The target is a polysaccharide deacetylase from Actinomycetes.

Target sequence: MITRRAFLAAGAVAAGSLAVAARASAALDPAAVAGQYARRVPTQWGMALPGIVTSIPSNGRQIALTFDACRGGVDEALLDTLQRNNVPAVLFLNSRWVDQHPDRAVQLAANPLFEIGNHGTRHVPLSVSGRVAYGIAGTRSAAEVVDEVWGNQMKLTALTGKAPSWFRPGTAHYDDVAVQIVRDLGLQPLGFSVNGDCGATLPAARVRANVVGAQPGSVIISHMNHPGSGTAAGYAGAIADMRASGWEFVRPA

Starting minibinder sequence: MSEEEQSIRNKIKSYEIDDVEEAMKLLRKIFKLFIELHKLEKKGISEDSPEAKKLEEEINKLIEELKKLMGDEDDPWFVERVYQRGSFYAKLQ

Structure prediction before any mutation:
């Protein structure tokens, strides 16, 4: 005879497991998520809010490299450097960049060194209230946040056969409500703790110094969409320096 | 001329504009305003404050002038790149 305690525990586990599975599977309803947050008022704004991953756990000399592509070209010198040195990275691809480079996006997604992250649809700050970052107006409602995330999520999944697990918006700015929306859409916000190239505007020596100077567990943001910038040459030097000093490059889990 | 300023000048030259000196003049004005923004940040004054917003409005006006001079008016990430470079420059001061 099943006891009352065993019956309740079995029921609770089954209900919880089904809810989690439905949420993690293709049962997500983006319109329902938008509705759930339609009247939520944000209280925080930034790049390092609770729920945004900005560093990785590290037991030694480990860092994670990430590269954004919002528009522009393909920095093949950078990508070749990563490939030739067997350096893993997360590549955050914006919808517009993917439209310009669909074959390259497929090739990068098939490469086991690289994990494709979702860099949004229009490359704007993520806000339910129209906040501005770096002179760029963000999304203006929960529905617009969902559209910014989900439009590119569907594009990348259809193109590559893999749903991205990581999200980073244009400018890397969120409000706290937007952070929760991203998580409810089945993605994890990935921020950064080191800016390696400041939008691919730094000379190679500065990029190299920023990367080499990173602390264990750092997540480094840089950019892969500006061929001819200092980013590729800076990373070639930084990777050599850091390998010689016993550092490992890892992807965030 | 500092290494940072020379690097910026070289980037401007890569756009092949006719008036590098006018572009540099605008950038120097913009970077001075980023220094003022950084001073507010060091005092713990929010980026949402009236003081910070006023500085950002002035920065944005000067960036629009720079875009017209450089012929890059339809690129919204041009603004983001100027912000990132200016913030980095200000922190070095």
């Amino acid at each position: 005879m099943i006891t009352r305690r065993a019956f309740l525990a079995a029921g609770a586990v089954a209900a919880g497991s089904l809810a989690v599975a439905a949420r993690a599977s293709a049962a997500l309803d983006p319109a329902a998520v938008a509705g759930q947050y339609a009247r939520r008022v944000p209280t925080q704004w930034g790049m390092a809010l609770p729920g945004i991953v900005t560093s990785i756990p590290s037991n030694g000399r480990q860092i994670a490299l990430t590269f954004d592509a919002c528009r522009g070209g393909v920095d093949e010198a950078l990508l070749d450097t990563l490939q030739r040195n067997n350096v893993p990275a997360v590549l955050f691809l914006n919808s517009r960049w993917v439209d310009q480079h669909p074959d390259r996006a497929v090739q990068l997604a098939a490469n086991p060194l690289f994990e494709i992250g979702n860099h949004g649809t229009r490359h704007v700050p993520l806000s339910v209230s129209g906040r501005v970052a770096y002179g760029i107006a963000g999304t203006r409602s929960a529905a617009e946040v969902v559209d910014e995330v989900w439009g590119n999520q569907m594009k990348l999944t259809a193109l590559t056969g893999k749903a991205p697990s990581w999200f980073r918006p244009g400018t890397a700015h969120y409000d706290d409500v937007a952070v929760q929306i991203v998580r409810d859409l089945g993605l994890q916000p990935l921020g950064f703790s080191v800016n390696g190239d400041c939008g691919a505007t730094l000379p190679a020596a500065r990029v190299r110094a920023n990367v080499v100077g990173a602390q264990p567990g750092s997540v480094i943001i840089s950019h892969m969409n500006h061929p001819g910038s200092g980013t590729a040459a800076g990373y070639a030097g930084a990777i050599a320096d850091m390998r010689a000093s016993g550092w490992e490059f890892v992807r965030p889990a | 001329m500092s290494e940072e300023e020379q690097s910026i000048r070289n980037k401007i030259k890569s756009y092949e504009i006719d008036d590098v000196e006018e572009a540099m003049k605008l950038l120097r004005k913009i970077f001075k305003l980023f220094i003022e923004l950084h001073k507010l940040e060091k005092k713990g004054i929010s980026e949402d404050s009236p003081e910070a917003k006023k500085l950002e409005e002035e920065i944005n006006k000067l960036i629009e002038e720079l875009k017209k001079l450089m012929g890059d008016e339809d690129d919204p990430w041009f603004v983001e790149r100027v912000y990132q470079r200016g913030s980095f420059y200000a922190k070095l001061q």

All structures here are predictions, and the effect of each replacement is inferred from a computed assessment of the interface, not measured.

## Variant 1: Arg85

Changing the binder's arginine 85 to alanine is predicted to weaken binding. In the starting design, Arg85 extends from helix 4 to lie against the target's Thr201 and Leu202. The variant has no reliable bound arrangement, so lost packing is only a plausible cause. The starting design remains the current lead.

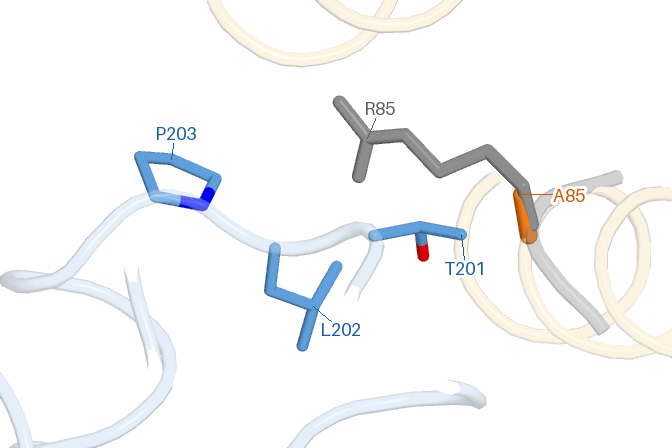
Arginine 85 (gray) to alanine (orange), with the target's Thr201, Leu202 and Pro203 in blue. Only one of the repeated predictions is pictured each time, with dashes for its possible hydrogen bonds; a bond that most other predictions lack is treated as absent in the text.

## Variant 2: Asp48

The replacement of aspartate 48 to arginine is computed to be unfavorable. Asp48, in a binder loop, forms a salt bridge with the target's Arg131. Reversing its charge could turn attraction into repulsion, although the new geometry is too uncertain to show this.

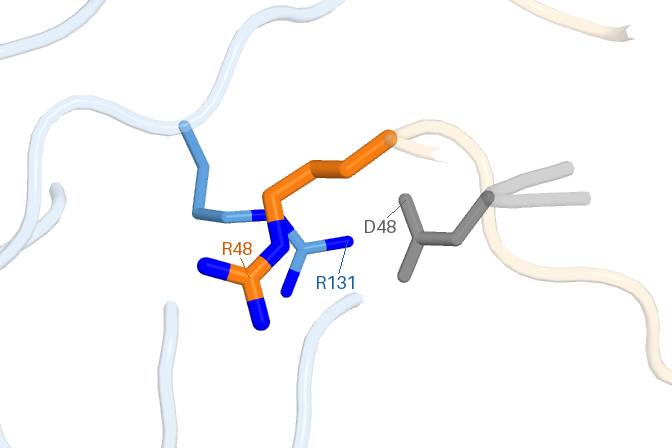
Aspartate 48 to arginine, with the target's Arg131.

## Variant 3: Arg85, Phe88 and Leu92

Together, arginine 85 to alanine, phenylalanine 88 to leucine and leucine 92 to isoleucine are predicted to weaken binding. All lie in helix 4, where Arg85 meets the target's Thr201 and Leu202, Phe88 covers its Cys198, Leu202 and Arg206, and Leu92 grazes that arginine. The variant cannot be placed with confidence. Ala85 is unfavorable alone in this background, so the effects of the other replacements remain unknown.

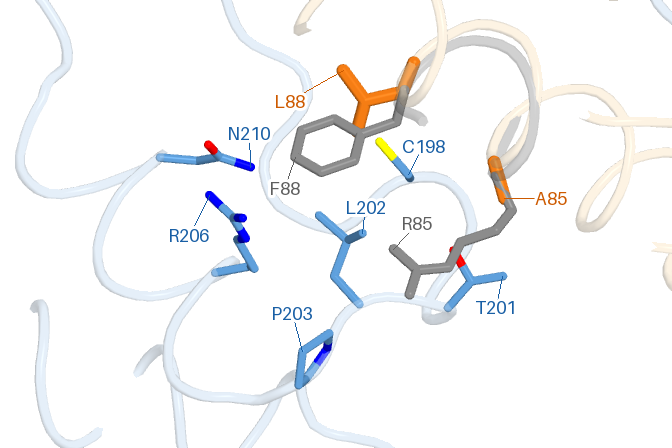
Phenylalanine 88 to leucine and arginine 85 to alanine, overlaid on the earlier pose, with the target's Cys198, Thr201, Leu202 and Arg206.

## Variant 4: Lys11

Changing lysine 11 to isoleucine is predicted to strengthen binding greatly. Lys11, in helix 1, has no consistent partner on the target, and Ile11 only brushes the target's Thr201, too little to explain the gain.

The interface shifts elsewhere. The binder's Pro76 now rests on the target's Ile136, while the binder's Trp77 gains packing on the target's Gly199 and a hydrogen bond to its His226. Salt bridges from the binder's Glu4 and Asp48 disappear, as does the contact of its Val79 with the target's Gly135. A hydrophobic residue at position 11 may help the helices settle differently against the target. This variant becomes the current lead.

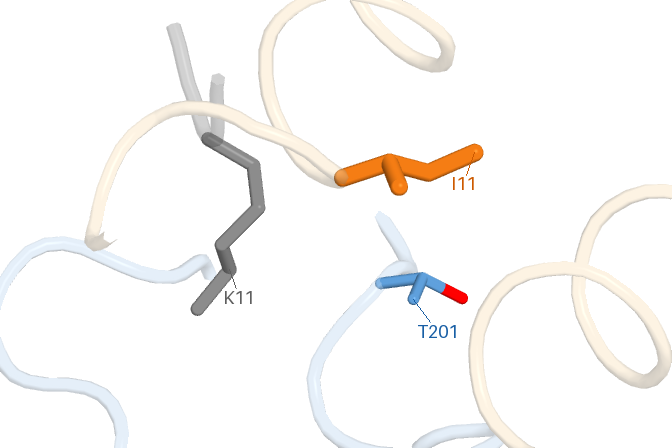
Lysine 11 to isoleucine beside the target's Thr201, with the old binder overlaid on the new pose.

## Variant 5: Glu80

Glutamate 80 to proline is computed to be highly unfavorable. From helix 4, Glu80 hydrogen bonds to the target's His123 and Thr171 backbone and lies against its Tyr134 and Thr171. Proline cannot make these bonds and, lacking a backbone amide hydrogen, tends to disrupt helices. Either effect could matter, but no dependable pose emerges to distinguish them.

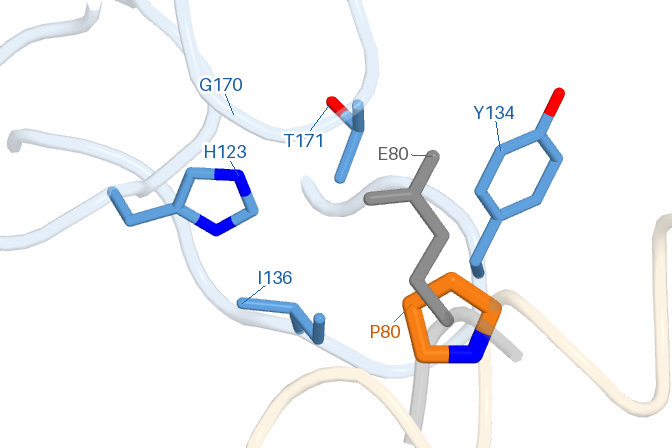
Glutamate 80 to proline, with the target's His123, Tyr134 and Thr171.

## Variant 6: Arg81

Converting arginine 81 to valine is predicted to weaken binding sharply. Arg81, also in helix 4, hydrogen bonds to the target backbone at Gly199 and Ala200 and to the target's His226, while packing against that histidine and Thr201. Valine is short and has no side-chain donors. Its placement is unresolved, but loss of this polar network is a likely cause.

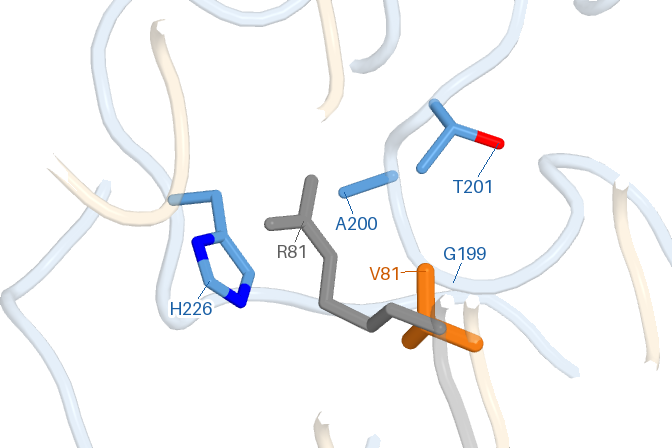
Arginine 81 to valine, with the target's Gly199, Ala200, Thr201 and His226.

## Variant 7: Glu80

With glutamate 80 changed to lysine, the result is computed to be strongly unfavorable. Again the bound geometry is uncertain. Lysine suits a helix, so helix disruption alone is unlikely to explain both results at this position. What lysine and proline both lack is the carboxylate that accepts hydrogen bonds from the target's His123 and Thr171 backbone.

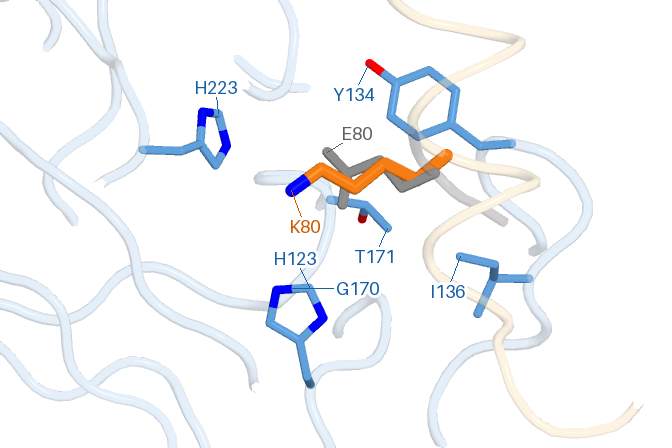
Glutamate 80 to lysine, with the target's His123, Tyr134, Thr171 and His223.

## Variant 8: Val79

Valine 79 to phenylalanine is predicted to weaken binding substantially. Val79, in helix 4, sits against the target's Ile136, whereas Phe79 merely skims the target's Tyr134. The binder's Trp77 also loses its packing on the target's Gly199, His223 and His226 and meets its Arg71 instead. The bulky ring may be unsettling neighboring contacts, a cost that small gains at the binder's Arg81 and Gln84 apparently do not repay.

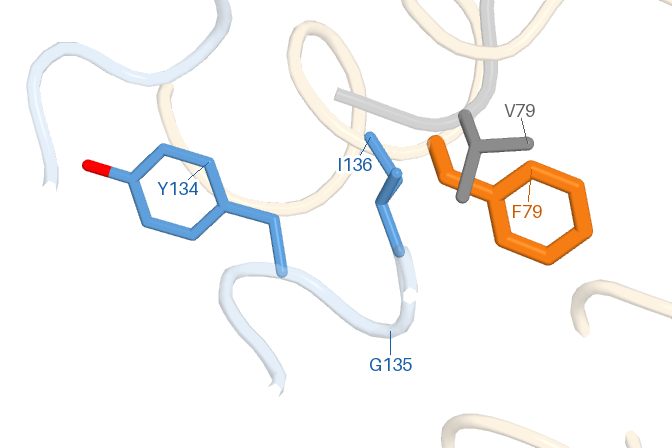
Valine 79 to phenylalanine, with the target's Tyr134, Gly135 and Ile136.

## Variant 9: Phe88

Changing phenylalanine 88 to isoleucine is computed to be very unfavorable. In the current lead, the ring lies across the target's Leu202 and Arg206, while Ile88 reaches only the target's Cys198. The binder's Gln84 also trades that cysteine for the target's Tyr134. Hydrophobicity alone seems insufficient here, perhaps because a flat ring spans a surface that a branched chain cannot.

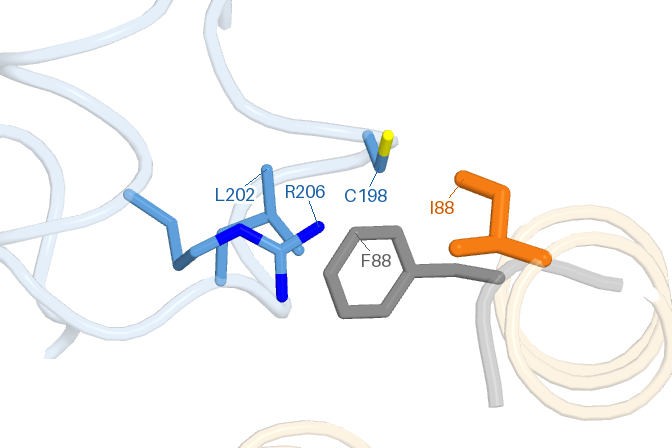
Phenylalanine 88 to isoleucine, with the target's Cys198, Leu202 and Arg206.

## Variant 10: Arg81

Arginine 81 to asparagine is predicted to weaken binding greatly. Asn81 still touches the target's Thr201 but makes none of arginine's hydrogen bonds, and the binder's Glu80 loses its own. Since valine and asparagine both fare poorly, the position appears to need length as well as hydrogen bond donors.

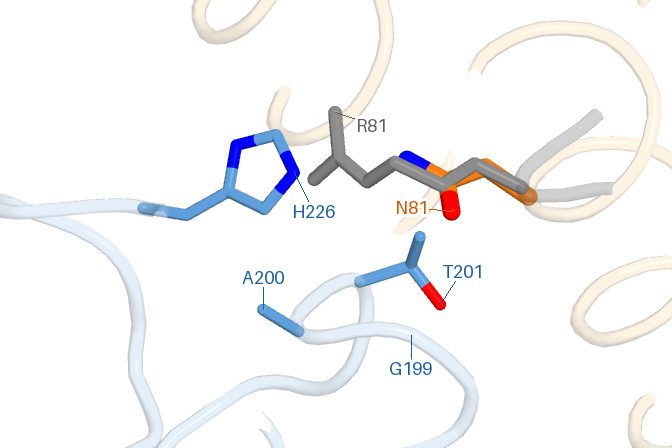
Arginine 81 to asparagine, with the target's Gly199, Ala200, Thr201 and His226.

## Variant 11: Asn10

Converting asparagine 10 to phenylalanine is computed to be roughly neutral. Asn10, in helix 1, makes no persistent contact, whereas Phe10 spreads over the target's Thr201, Leu202, Pro203 and Ser229. The contacts do not explain why this extra packing brings no benefit, and the replacement is not kept.

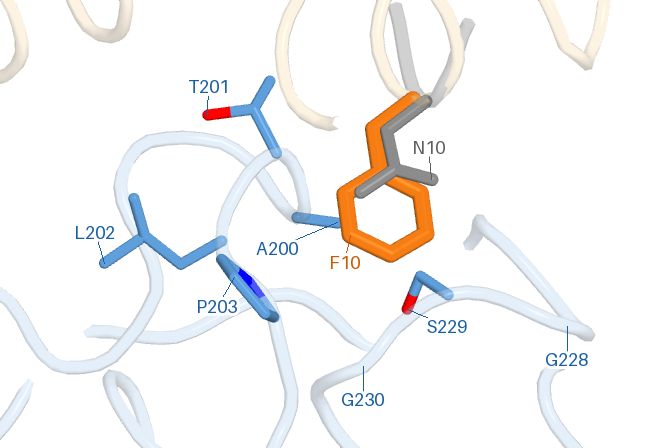
Asparagine 10 to phenylalanine, with the target's Thr201, Leu202, Pro203 and Ser229.

## Variant 12: Pro76

Proline 76 to asparagine leaves predicted binding essentially unchanged. Either residue at this helix 4 position rests on the target's Ile136, suggesting that the contact does not require proline's ring. The binder's Gln84 gains a hydrogen bond to the target's Gly199 backbone without evident benefit. The current lead retains Pro76.

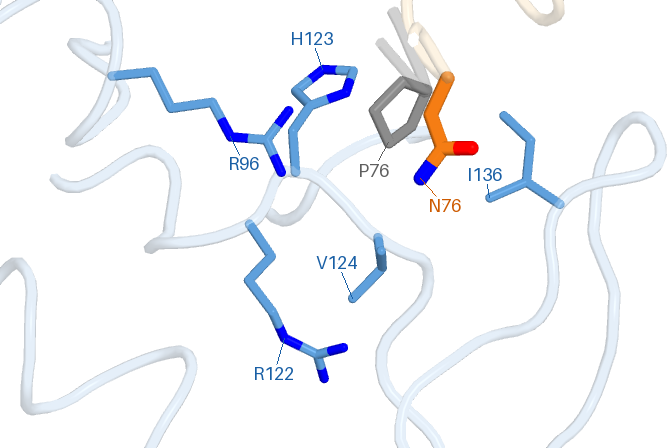
Proline 76 to asparagine, with the target's His123, Val124 and Ile136.

## Variant 13: Asn10

With asparagine 10 changed to serine, the result is computed to be favorable. Ser10 fits against the target's Thr201 and hydrogen bonds to its backbone. Compared with phenylalanine at the same position, a small hydroxyl group may better match the exposed polar backbone of this target loop. Ser10 joins Ile11 in the current lead.

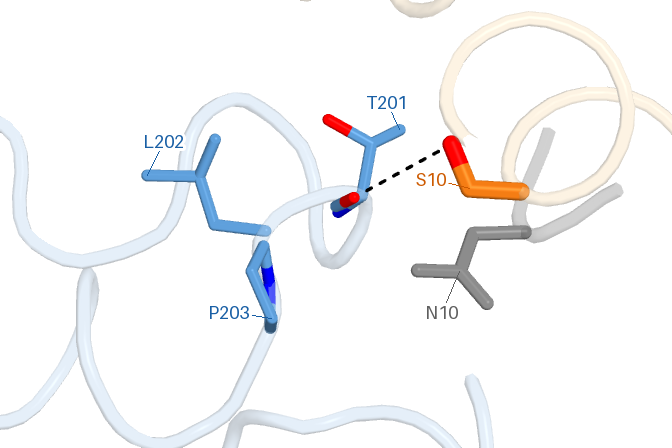
Asparagine 10 to serine, with the target's Thr201, Leu202 and Pro203.

## Variant 14: Trp77

Tryptophan 77 to glutamate is predicted to strengthen binding. Trp77, in helix 4, contacts the target's Cys70, His123, Gly199, His223 and His226, hydrogen bonding to the last. Glu77 covers less surface but keeps the interactions with Cys70 and His226 and adds a hydrogen bond to the target's Asn225. Nearby, the binder's Arg81 gains packing on the target's Gly199, and the binder's Gln84 bonds to the target's Tyr134.

This polar, histidine-rich site may suit a carboxylate better than a large aromatic ring. Glu77 is carried forward.

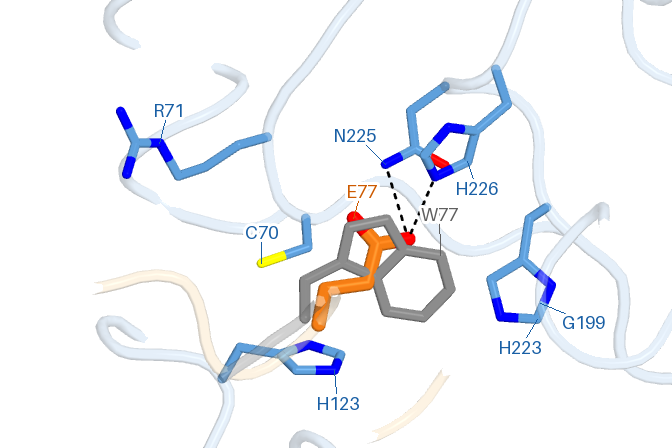
Tryptophan 77 to glutamate, with the target's Cys70, His123, His223, Asn225 and His226.

## Variant 15: Glu73, Gln84 and Arg85

The combination of glutamate 73 to alanine, glutamine 84 to leucine and arginine 85 to alanine is computed to be favorable. Position 73, in a binder loop, has no stable target contact before or after. Leu84 gives up glutamine's hydrogen bonds to the target's Tyr134 and Asn195 and packs against its Tyr134 and Cys198, reasonable partners for a nonpolar chain. Ala85 keeps contact with the target's Thr201 but not its Leu202.

In helix 1, Glu3 and Gln6 now meet the target's Pro203, and Ser7 takes over from Ser10 in bonding to the target's Thr201 backbone. No single replacement can be credited. Ala85, unfavorable in the starting design, may be tolerated in this setting or simply outweighed. All three enter the current lead.

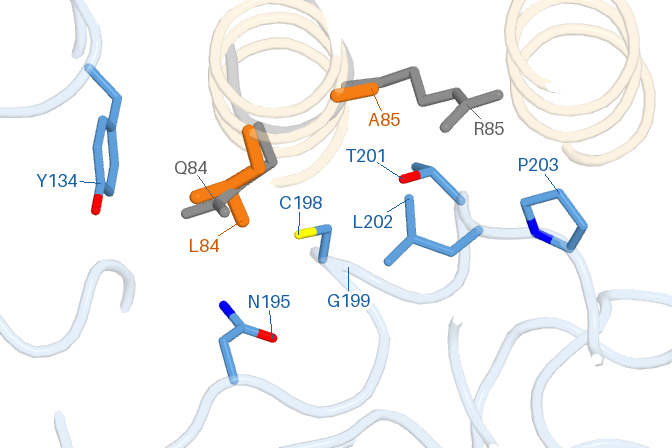
Glutamine 84 to leucine and arginine 85 to alanine, with the target's Tyr134, Asn195, Cys198, Thr201 and Leu202.

## Variant 16: Ser7, Pro76 and Ala85

Together, serine 7 to leucine, proline 76 to tyrosine and alanine 85 to glutamine are predicted to weaken binding. Leu7 exchanges a hydrogen bond to the target's Thr201 backbone for packing on its Leu202 and Pro203. Tyr76 keeps the target's Ile136 but touches its Val124 in place of His123.

The binder's Gln85 and Ser10 now bond to the target's Thr201 backbone, yet Ser10 loses its bond to the target's Ala200, and the binder's Glu3 and Gln6 leave the target's Pro203. The larger side chains may displace helix 1, though their effects cannot be separated. None is kept.

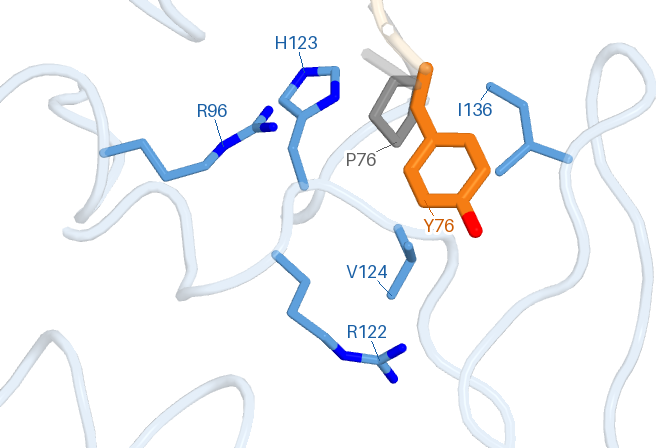
Proline 76 to tyrosine, with the target's His123, Val124 and Ile136.

## Variant 17: Ser10, Gly86 and Phe88

Changing serine 10 to phenylalanine, glycine 86 to alanine and phenylalanine 88 to asparagine is computed to be about neutral. Phe10 trades a hydrogen bond to the target's Ala200 backbone for packing on its Thr201, Leu202, Ser229 and Gly230. Position 86, in helix 4, has no steady partner in either form. Asn88 retains only the target's Cys198, and the binder's Tyr89 loses contact with the target's Leu202. The new ring may compensate for the one removed, since both reach Leu202, but the combined result cannot establish this. The current lead stands.

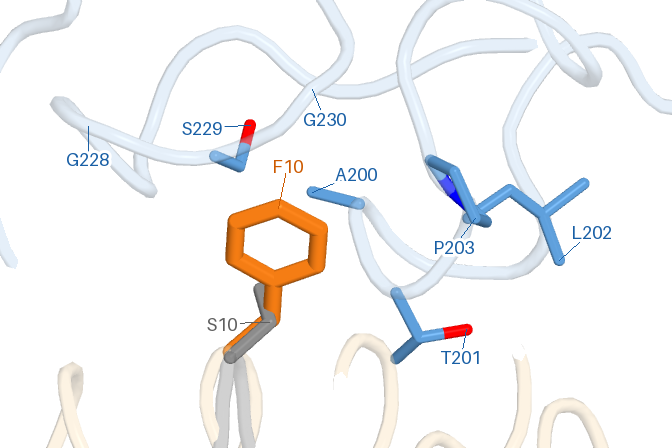
Serine 10 to phenylalanine, with the target's Ala200, Thr201, Leu202, Ser229 and Gly230.

## The resulting design

Variant 15 is the best overall and is predicted to bind far more strongly than the starting design. It carries Ser10, Ile11, Ala73, Glu77, Leu84 and Ala85.

Final sequence: MSEEEQSIRSIIKSYEIDDVEEAMKLLRKIFKLFIELHKLEKKGISEDSPEAKKLEEEINKLIEELKKLMGDADDPEFVERVYLAGSFYAKLQ

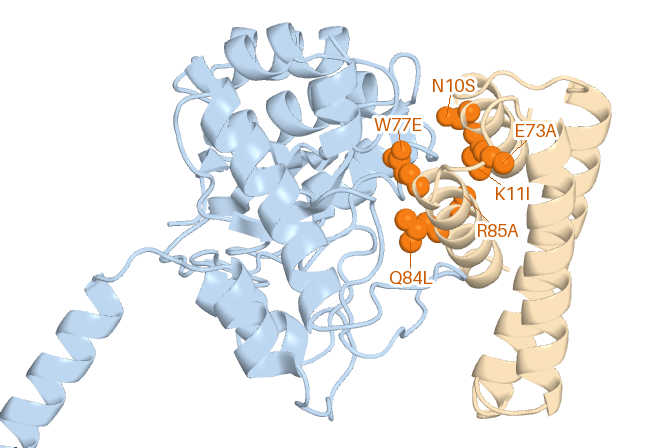
The final complex, with the target in pale blue, the binder in pale orange and the side chains that differ from the start as orange spheres.

The predictions favor a binder whose helix 4 presents a polar center to the target's loops. Glutamate at 77 engages the target's Asn225 and His226, glutamate at 80 engages its His123, and arginine at 81 reaches its backbone at Gly199 and Ala200. Around this center, they favor nonpolar side chains of suitable shape: a compact valine at 79 against the target's Ile136 and an aromatic ring at 88 across its Leu202 and Arg206. Leucine at 84 with alanine at 85 is supported only as part of a combination. In helix 1, isoleucine is strongly preferred to lysine at 11, and serine at 10 offers a hydrogen bond to the target backbone.

The predictions argue against proline or a positive charge at 80, a short side chain at 81, a bulky ring at 79, and removing the ring at 88 with nothing to compensate. Added bulk alone is not rewarded: at both 10 and 77, a smaller hydrogen-bonding residue is favored over an aromatic one that covers more of the target.